A glutamate flanked by leucines places a negative charge beside an otherwise oily patch on the serine/threonine-protein kinase RsbW from Parabacteroides. This kinase is our target, and the binder is a 68-residue minibinder that meets it with two helices and the loop between them.

Target sequence: MVNEVHIVNDLGQLRVLNDFVDRTIESFGLNQRMSMPLFLALEEAVVNIIMYAYPGEQGKDILIRMEREEEKLTVTLVDSGVSFDPTAQAEPDTTLSLEDRPIGGLGIHLIKKLMTEVYYCREGDKNVLTMVKELNEYG

Starting binder: SEELSEEEKEERKEDLKKMKKLLKGIAEVVKEVLENDEKFKSVEEQEEVLKNYLKPKMPVLTKMLFPR

Computed backbone of the complex, before any changes:
Amino acid sequence: MVNEVHIVNDLGQLRVLNDFVDRTIESFGLNQRMSMPLFLALEEAVVNIIMYAYPGEQGKDILIRMEREEEKLTVTLVDSGVSFDPTAQAEPDTTLSLEDRPIGGLGIHLIKKLMTEVYYCREGDKNVLTMVKELNEYG
Amino acid sequence: SEELSEEEKEERKEDLKKMKKLLKGIAEVVKEVLENDEKFKSVEEQEEVLKNYLKPKMPVLTKMLFPR
């Protein structure tokens, strides 16, 4: 089973993303308890693309694909931005609060805690982020 | 006109309700992750990290729900 959506690099498009997650959960027969963890992981990934792959750009495409094969959910995000590997970098803390934050990379930390696997590949002019969730882990 | 129609008022109510539900859901997921993570052993640290995570999330969710 495969669902995909194209969004633009605009924070308002996260509404489209949230609706896409909800529809995919229902159509794939996934546990409704997955809705918020899945949205949070995707939201963090999309915000990273908007901010760091497409800095200062408008009208840029982000492809989001969800695929279910038996007990495995695979989520893929594709952009044509500048090379940016969110899995290898701490989130920049110098541009945010100067409070004593315990983690600069909490977004990617959350993604890694919520997903079974997370990996990044640069394919030509595209960034490809893949997040895998083993569905039996929620049993 | 400049006043919201009955349909537009209902959309605003649904958007606010969705905002509250999203914030609560996000906070619950993050809190559970922090509670099960050996990096964040004290309740005080977990609450501080959660608060600092949610602060920058607010403008993002506002743009998401109220793009204007």

Every structure here is predicted, and every effect on binding is computed from those structures, with nothing measured.

That glutamate, the target's E44, takes a hydrogen bond from binder Y53 and, along with neighbouring E43, pairs with binder K57. The binder's first helix lays nonpolar side chains across target M36, P37, F39, L40 and L110. Each variant is compared with the parent sequence, the best design so far.

What happens if the binder takes I26T, D37S, M64I and L65R together?

Prediction: The variant comes out far behind and is dropped. In the parent sequence, I26 rests on target L40, D37 hydrogen-bonds to target H109, and M64 and L65 lie by target R15. The variant cannot be placed reliably, so there are no new contacts to explain the loss.

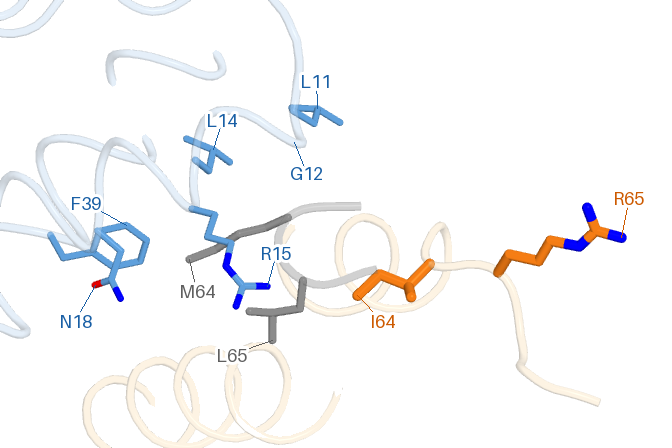
M64I and L65R are overlaid on the earlier pose near target L14, R15 and F39, with old side chains gray, new ones orange and target residues blue. In every panel, a dashed line is a polar contact in that particular model; only those that persist from model to model count as bonds in the text.

How does the combination V29I, K39E, V49I and Y53F fare?

Prediction: The calculation strongly disfavors it. Binder F53 keeps its ring against the target but lacks the hydroxyl that bonds to E44, a plausible cost. Yet I29 also loses target M36, E39 moves from target H109 to T94, and I49 from target L106 to L98, so the cause remains uncertain.

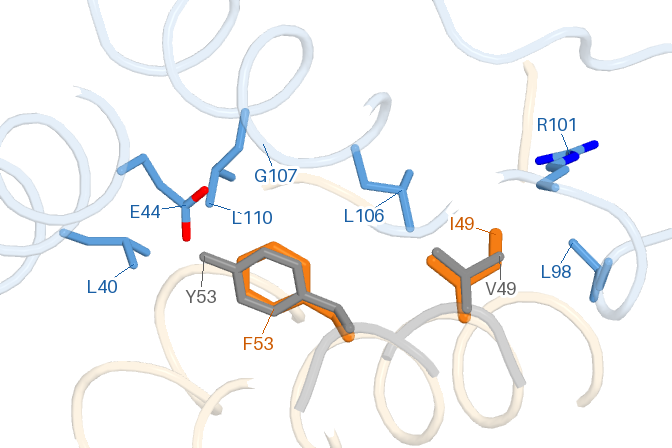
Y53F and V49I appear with target L40, E44, L98, L106 and L110.

What should we expect from D15Y, F40N, Y53N and V60N?

Prediction: The effect is large and negative. No trustworthy complex emerges. The changes remove the charge that pairs with target R15, the ring that covers target E44, L106 and L110, and the valine against target L11, any of which may matter.

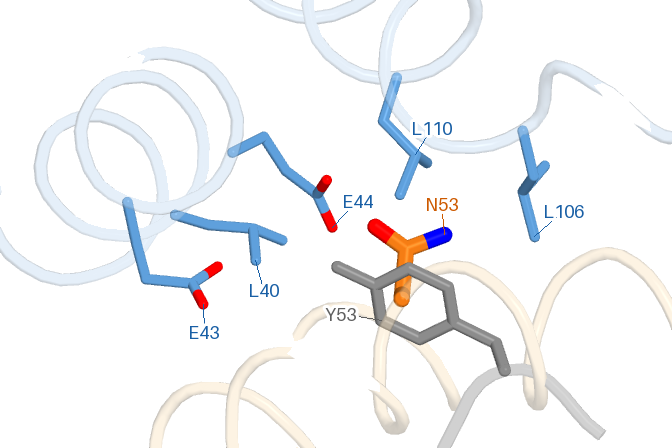
Y53N is superimposed on the earlier pose beside target E44, L106 and L110.

What does L65Y do, near the end of the second helix?

Prediction: It comes out ahead, and Y65 joins the parent sequence. Leucine only grazes target R15, whereas tyrosine lies against it, probably because a flat aromatic ring suits arginine's flat, positive end. The gain comes even though binder K18 now sits near the like charge of R15.

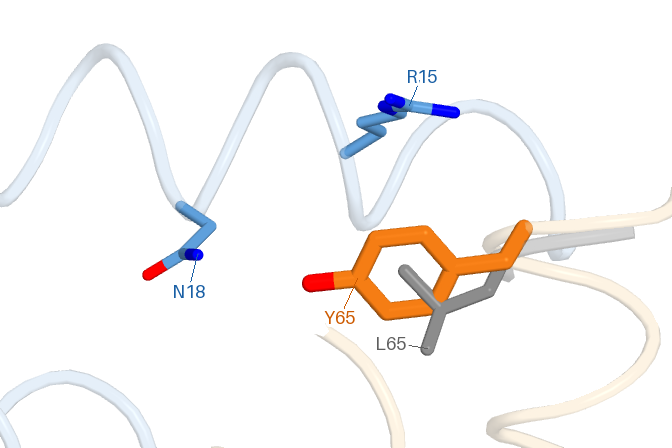
L65Y is shown with target R15 and N18.

And V29W, in the first helix?

Prediction: This variant is inferior by the score, so V29 stays. Tryptophan keeps valine's contacts with target M36, P37 and L40 and reaches L114, while binder I26 picks up target M36. The contacts do not explain the loss, though the bulky ring may fit awkwardly.

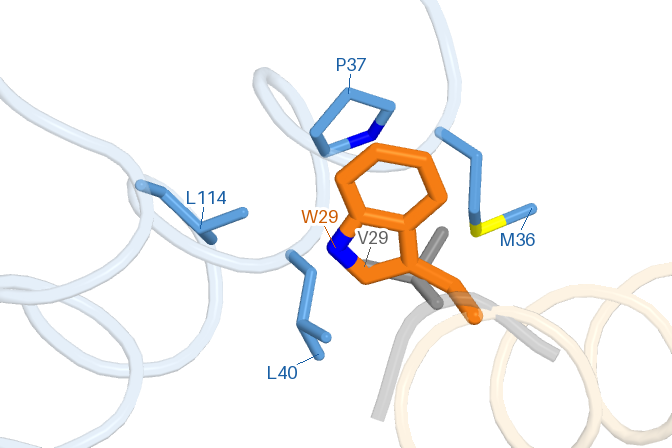
V29W sits among target M36, P37, L40 and L114.

What comes of adding one carbon with V33I?

Prediction: The calculation finds it about level, and it is not adopted. Both side chains lean on target L110 and K113, and isoleucine extends to L114. The patch appears to accept either branched residue.

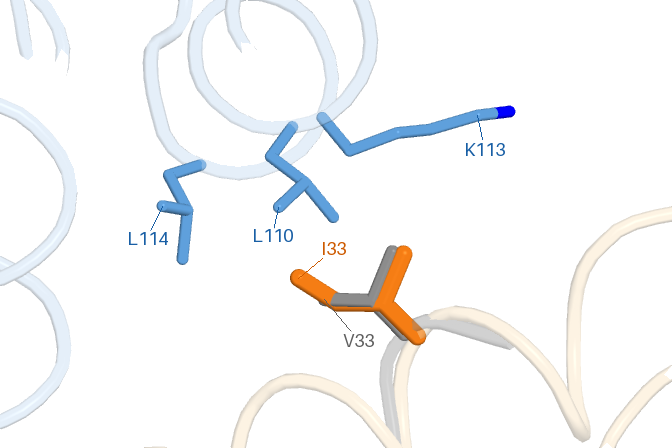
V33I faces target L110, K113 and L114.

What if G25L gives a first-helix glycine a side chain?

Prediction: The effect is neutral, and G25 remains. Glycine hardly reaches target M36, while leucine settles against it. The pairing is chemically reasonable, but more coverage of this methionine seems to add little.

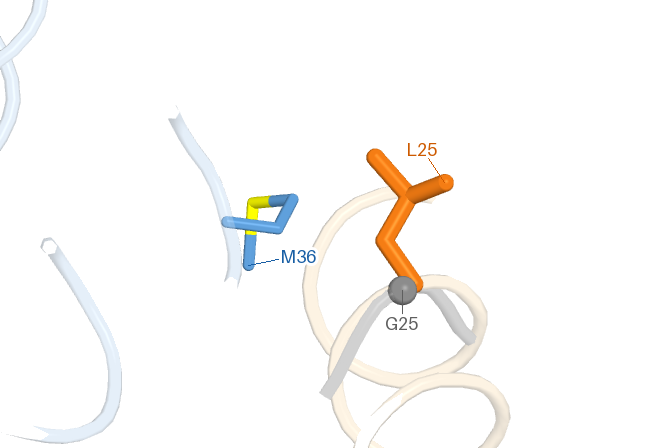
G25L is drawn next to target M36.

Where do D15N, K18A, V29P and D37T leave the design?

Prediction: It falls far behind the parent sequence. Its position on the target is uncertain. Proline, lacking a backbone NH, may disturb the helix where V29 meets target M36, P37 and L40, and threonine cannot keep the salt bridge that D37 now makes to target K113. Neither change is isolated here.

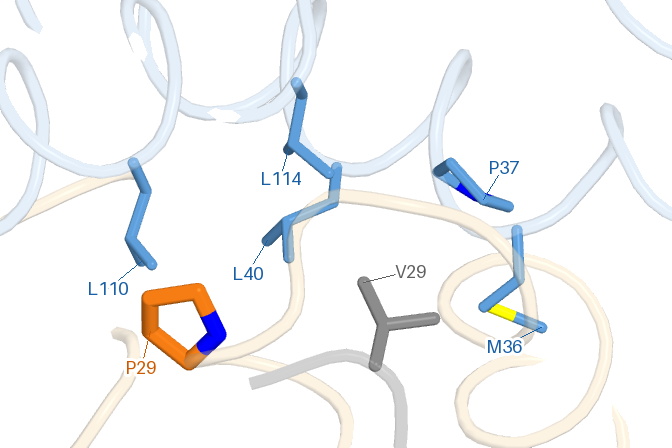
V29P is laid onto the earlier pose near target M36, P37 and L40.

How do K18E, L22N, T62I and M64K work out together?

Prediction: They are disfavored by the calculation. E18 turns a like-charge encounter with target R15 into a salt bridge, and K64 pairs with target E43. However, N22 and K64 both give up target F39, and N22 only brushes target M36. Position 62 has no lasting contact either way. Lost nonpolar packing may outweigh the new charge pairs.

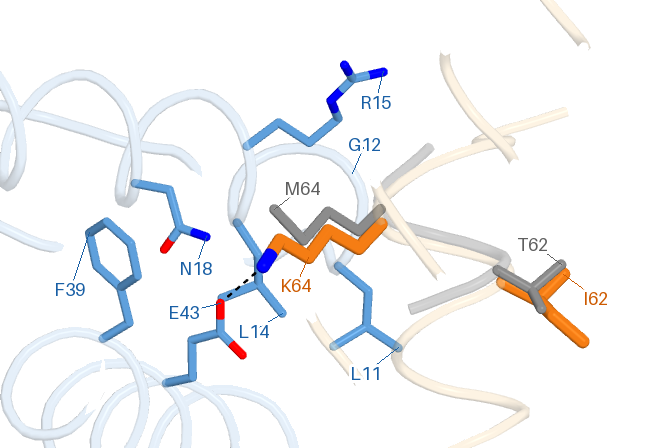
M64K and T62I are shown with target L14, R15, F39 and E43.

What does V49I do by itself?

Prediction: It roughly ties with the parent sequence, which is retained. In the second helix, isoleucine holds valine's contact with target L106 and adds L98. This suggests that V49I alone does not account for the earlier loss in the variant containing Y53F.

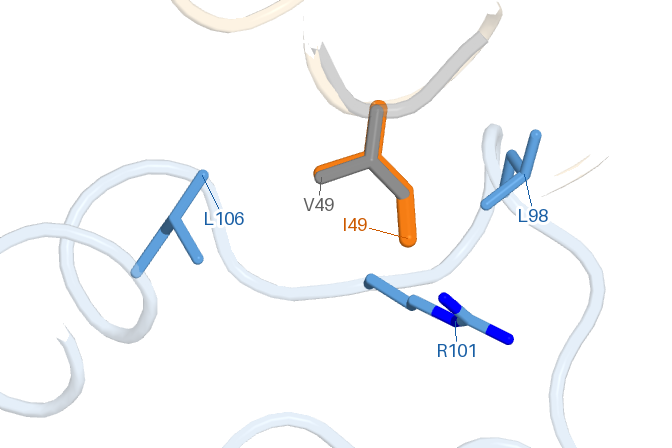
V49I appears beside target L98, R101 and L106.

What follows from G25I, V33M, E45F and M64L?

Prediction: The variant is far inferior by the score. In the parent sequence, E45 pairs with target R101 and M64 nestles among target L14, R15, N18 and F39. Phenylalanine cannot form that salt bridge, and branched leucine may fit differently from flexible methionine, but without a dependable structure the cause is open.

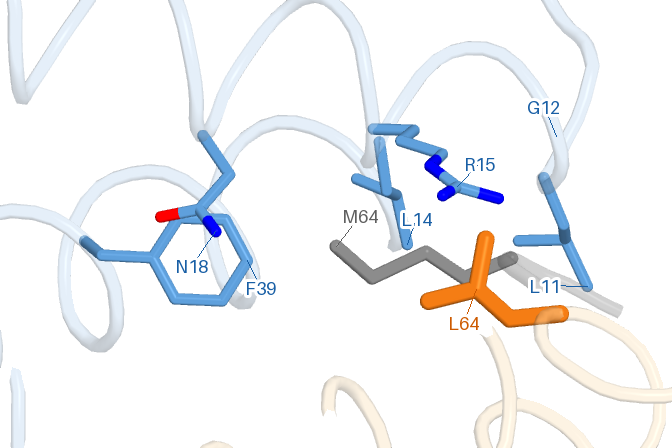
M64L is overlaid on the earlier pose among target L14, R15, N18 and F39.

What about V33I, V49T, N52Q and P59G?

Prediction: The calculation favors this set, and all four changes enter the parent sequence. I33 adds target L114, and the longer Q52 rests on target I103, which asparagine only skims. T49 eases away from target L106, and position 59 stays off the target. Since V33I alone is neutral, the gain probably involves the others, though none can be singled out.

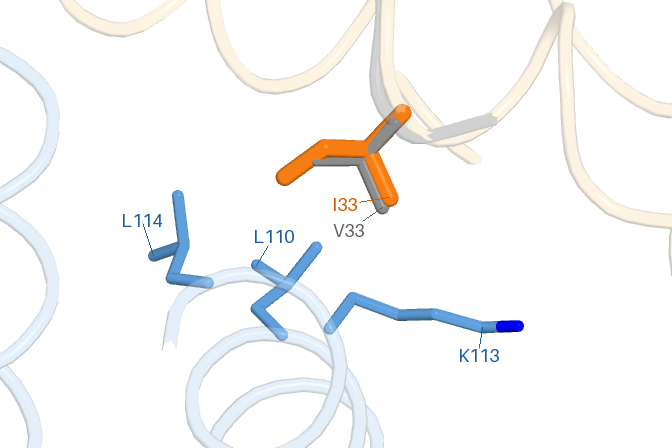
V33I is drawn with target L110, K113 and L114.

How does the binder respond to F40P in its loop?

Prediction: The effect is negative, so F40 stays. Phenylalanine lies against target P92, whereas proline finds no steady partner, and binder E45 loses its salt bridge to target R101. Removing the ring and constraining the backbone could both contribute.

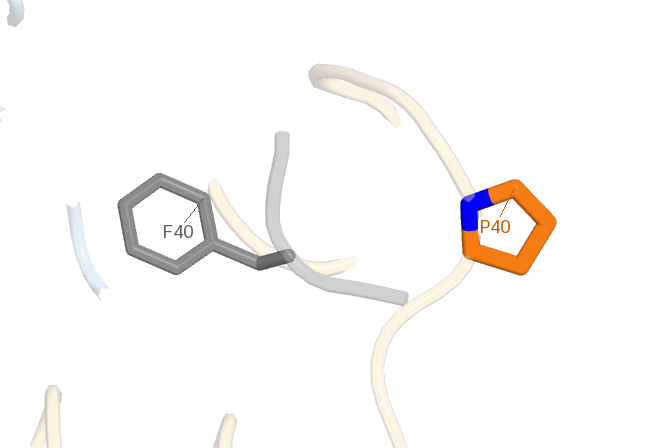
F40P is shown with the old binder laid onto the new pose, and no target residue close enough to draw.

And L22P, in the first helix?

Prediction: It comes out far behind. Leucine covers target M36 and F39, but proline scarcely reaches M36. Farther away, binder D37 loses its salt bridge to target K113 and binder Y65 leaves target R15, suggesting that a distorted helix unsettles the wider interface.

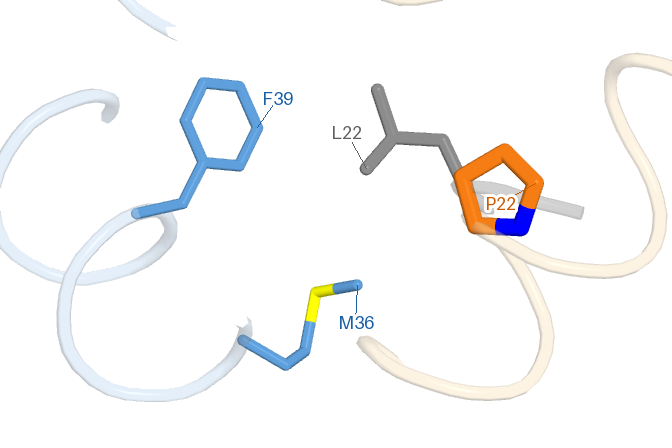
L22P appears with target M36 and F39.

What does the loop change K39N bring?

Prediction: The score is essentially unchanged, and K39 is kept. Lysine pairs with target E91 and leans on H109, while asparagine touches target T94 instead. That salt bridge seems dispensable, perhaps because water competes for both charges.

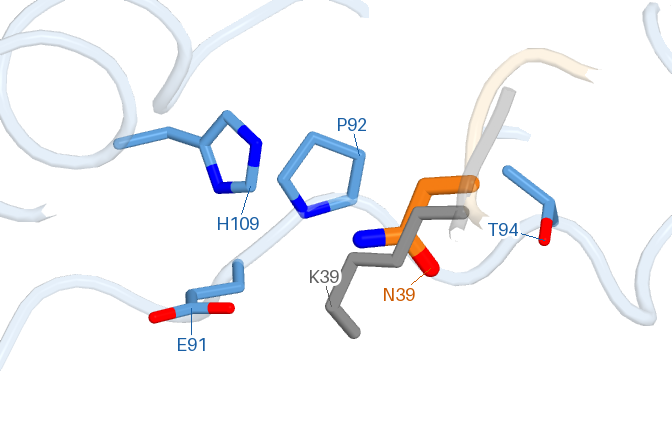
K39N is shown near target E91, P92, T94 and H109.

How do I33Y, E45S, K63R and Y65R compare with the parent sequence?

Prediction: Together they are heavily disfavored. Y33 loses target L114, S45 gives up the salt bridge to target R101, and R65 only grazes target R15, though R63 still meets target L11. Binder V30 also leaves target L110, and binder D37 loses its hydrogen bond to target H109, so the damage may be shared.

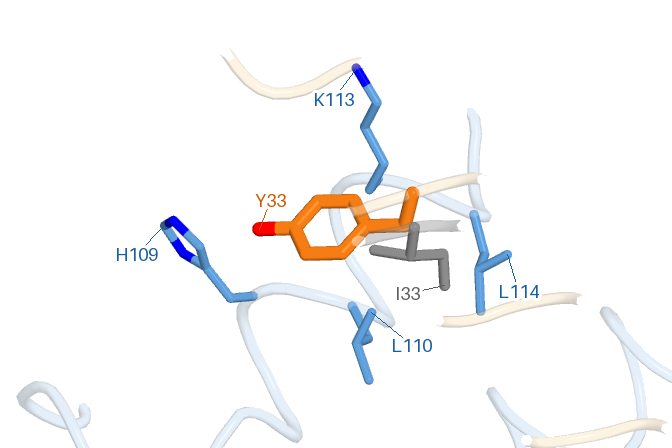
I33Y sits by target H109, L110, K113 and L114.

What does Y65R do on its own?

Prediction: It is inferior by the score, and Y65 stays. Tyrosine lies against target R15, while arginine makes no lasting contact, plausibly because the positive charges repel. The loss is smaller than in the preceding variant, suggesting that the other changes there add to it.

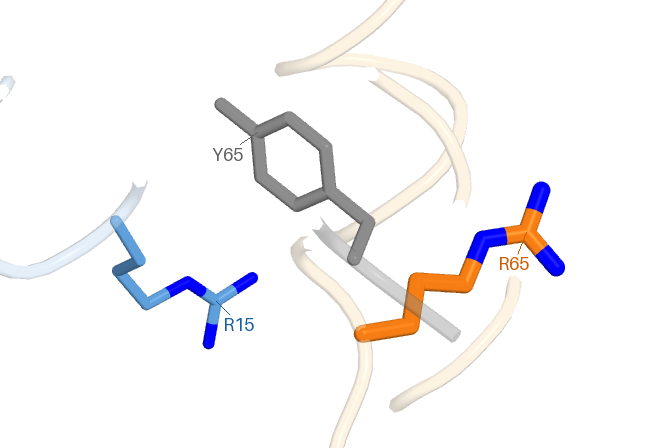
Y65R is drawn with target R15.

The best design overall carries V33I, V49T, N52Q, P59G and L65Y. It comes out far ahead of the start in the prediction, with a confidently modelled interface.

Final binder: SEELSEEEKEERKEDLKKMKKLLKGIAEVVKEILENDEKFKSVEEQEETLKQYLKPKMGVLTKMYFPR

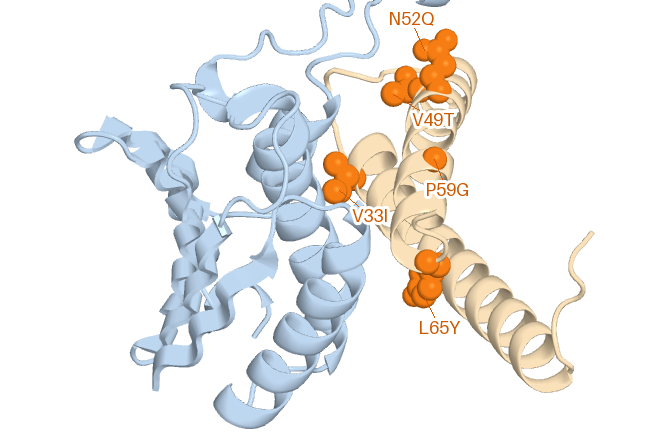
The final complex shows the target in pale blue and the binder in pale orange, with side chains that differ from the start as orange spheres.

What, then, does this target want from a binder? The predictions favor tyrosine at binder position 65, against target R15, over leucine or arginine, and this is the one gain traced to a single change. Along the first helix they favor moderately sized nonpolar side chains, L22, I26, V29, V30 and valine or isoleucine at 33, covering the target's patch around M36, F39, L40 and L110. In the loop, they prefer phenylalanine to proline at 40, beside target P92.

The favored design also keeps Y53 and K57 at target E44, M64 against target F39, and acidic D37 and E45 opposite target K113 and R101, and it adds Q52 against target I103. Support for these is less direct, since K57 is never varied and the others change only in groups.

The predictions argue against proline in the first helix, tryptophan at 29 and arginine at 65. They give no clear reward for simply enlarging the nonpolar side chains at 25, 33 or 49, so an extra contact alone is little reason to expect tighter binding.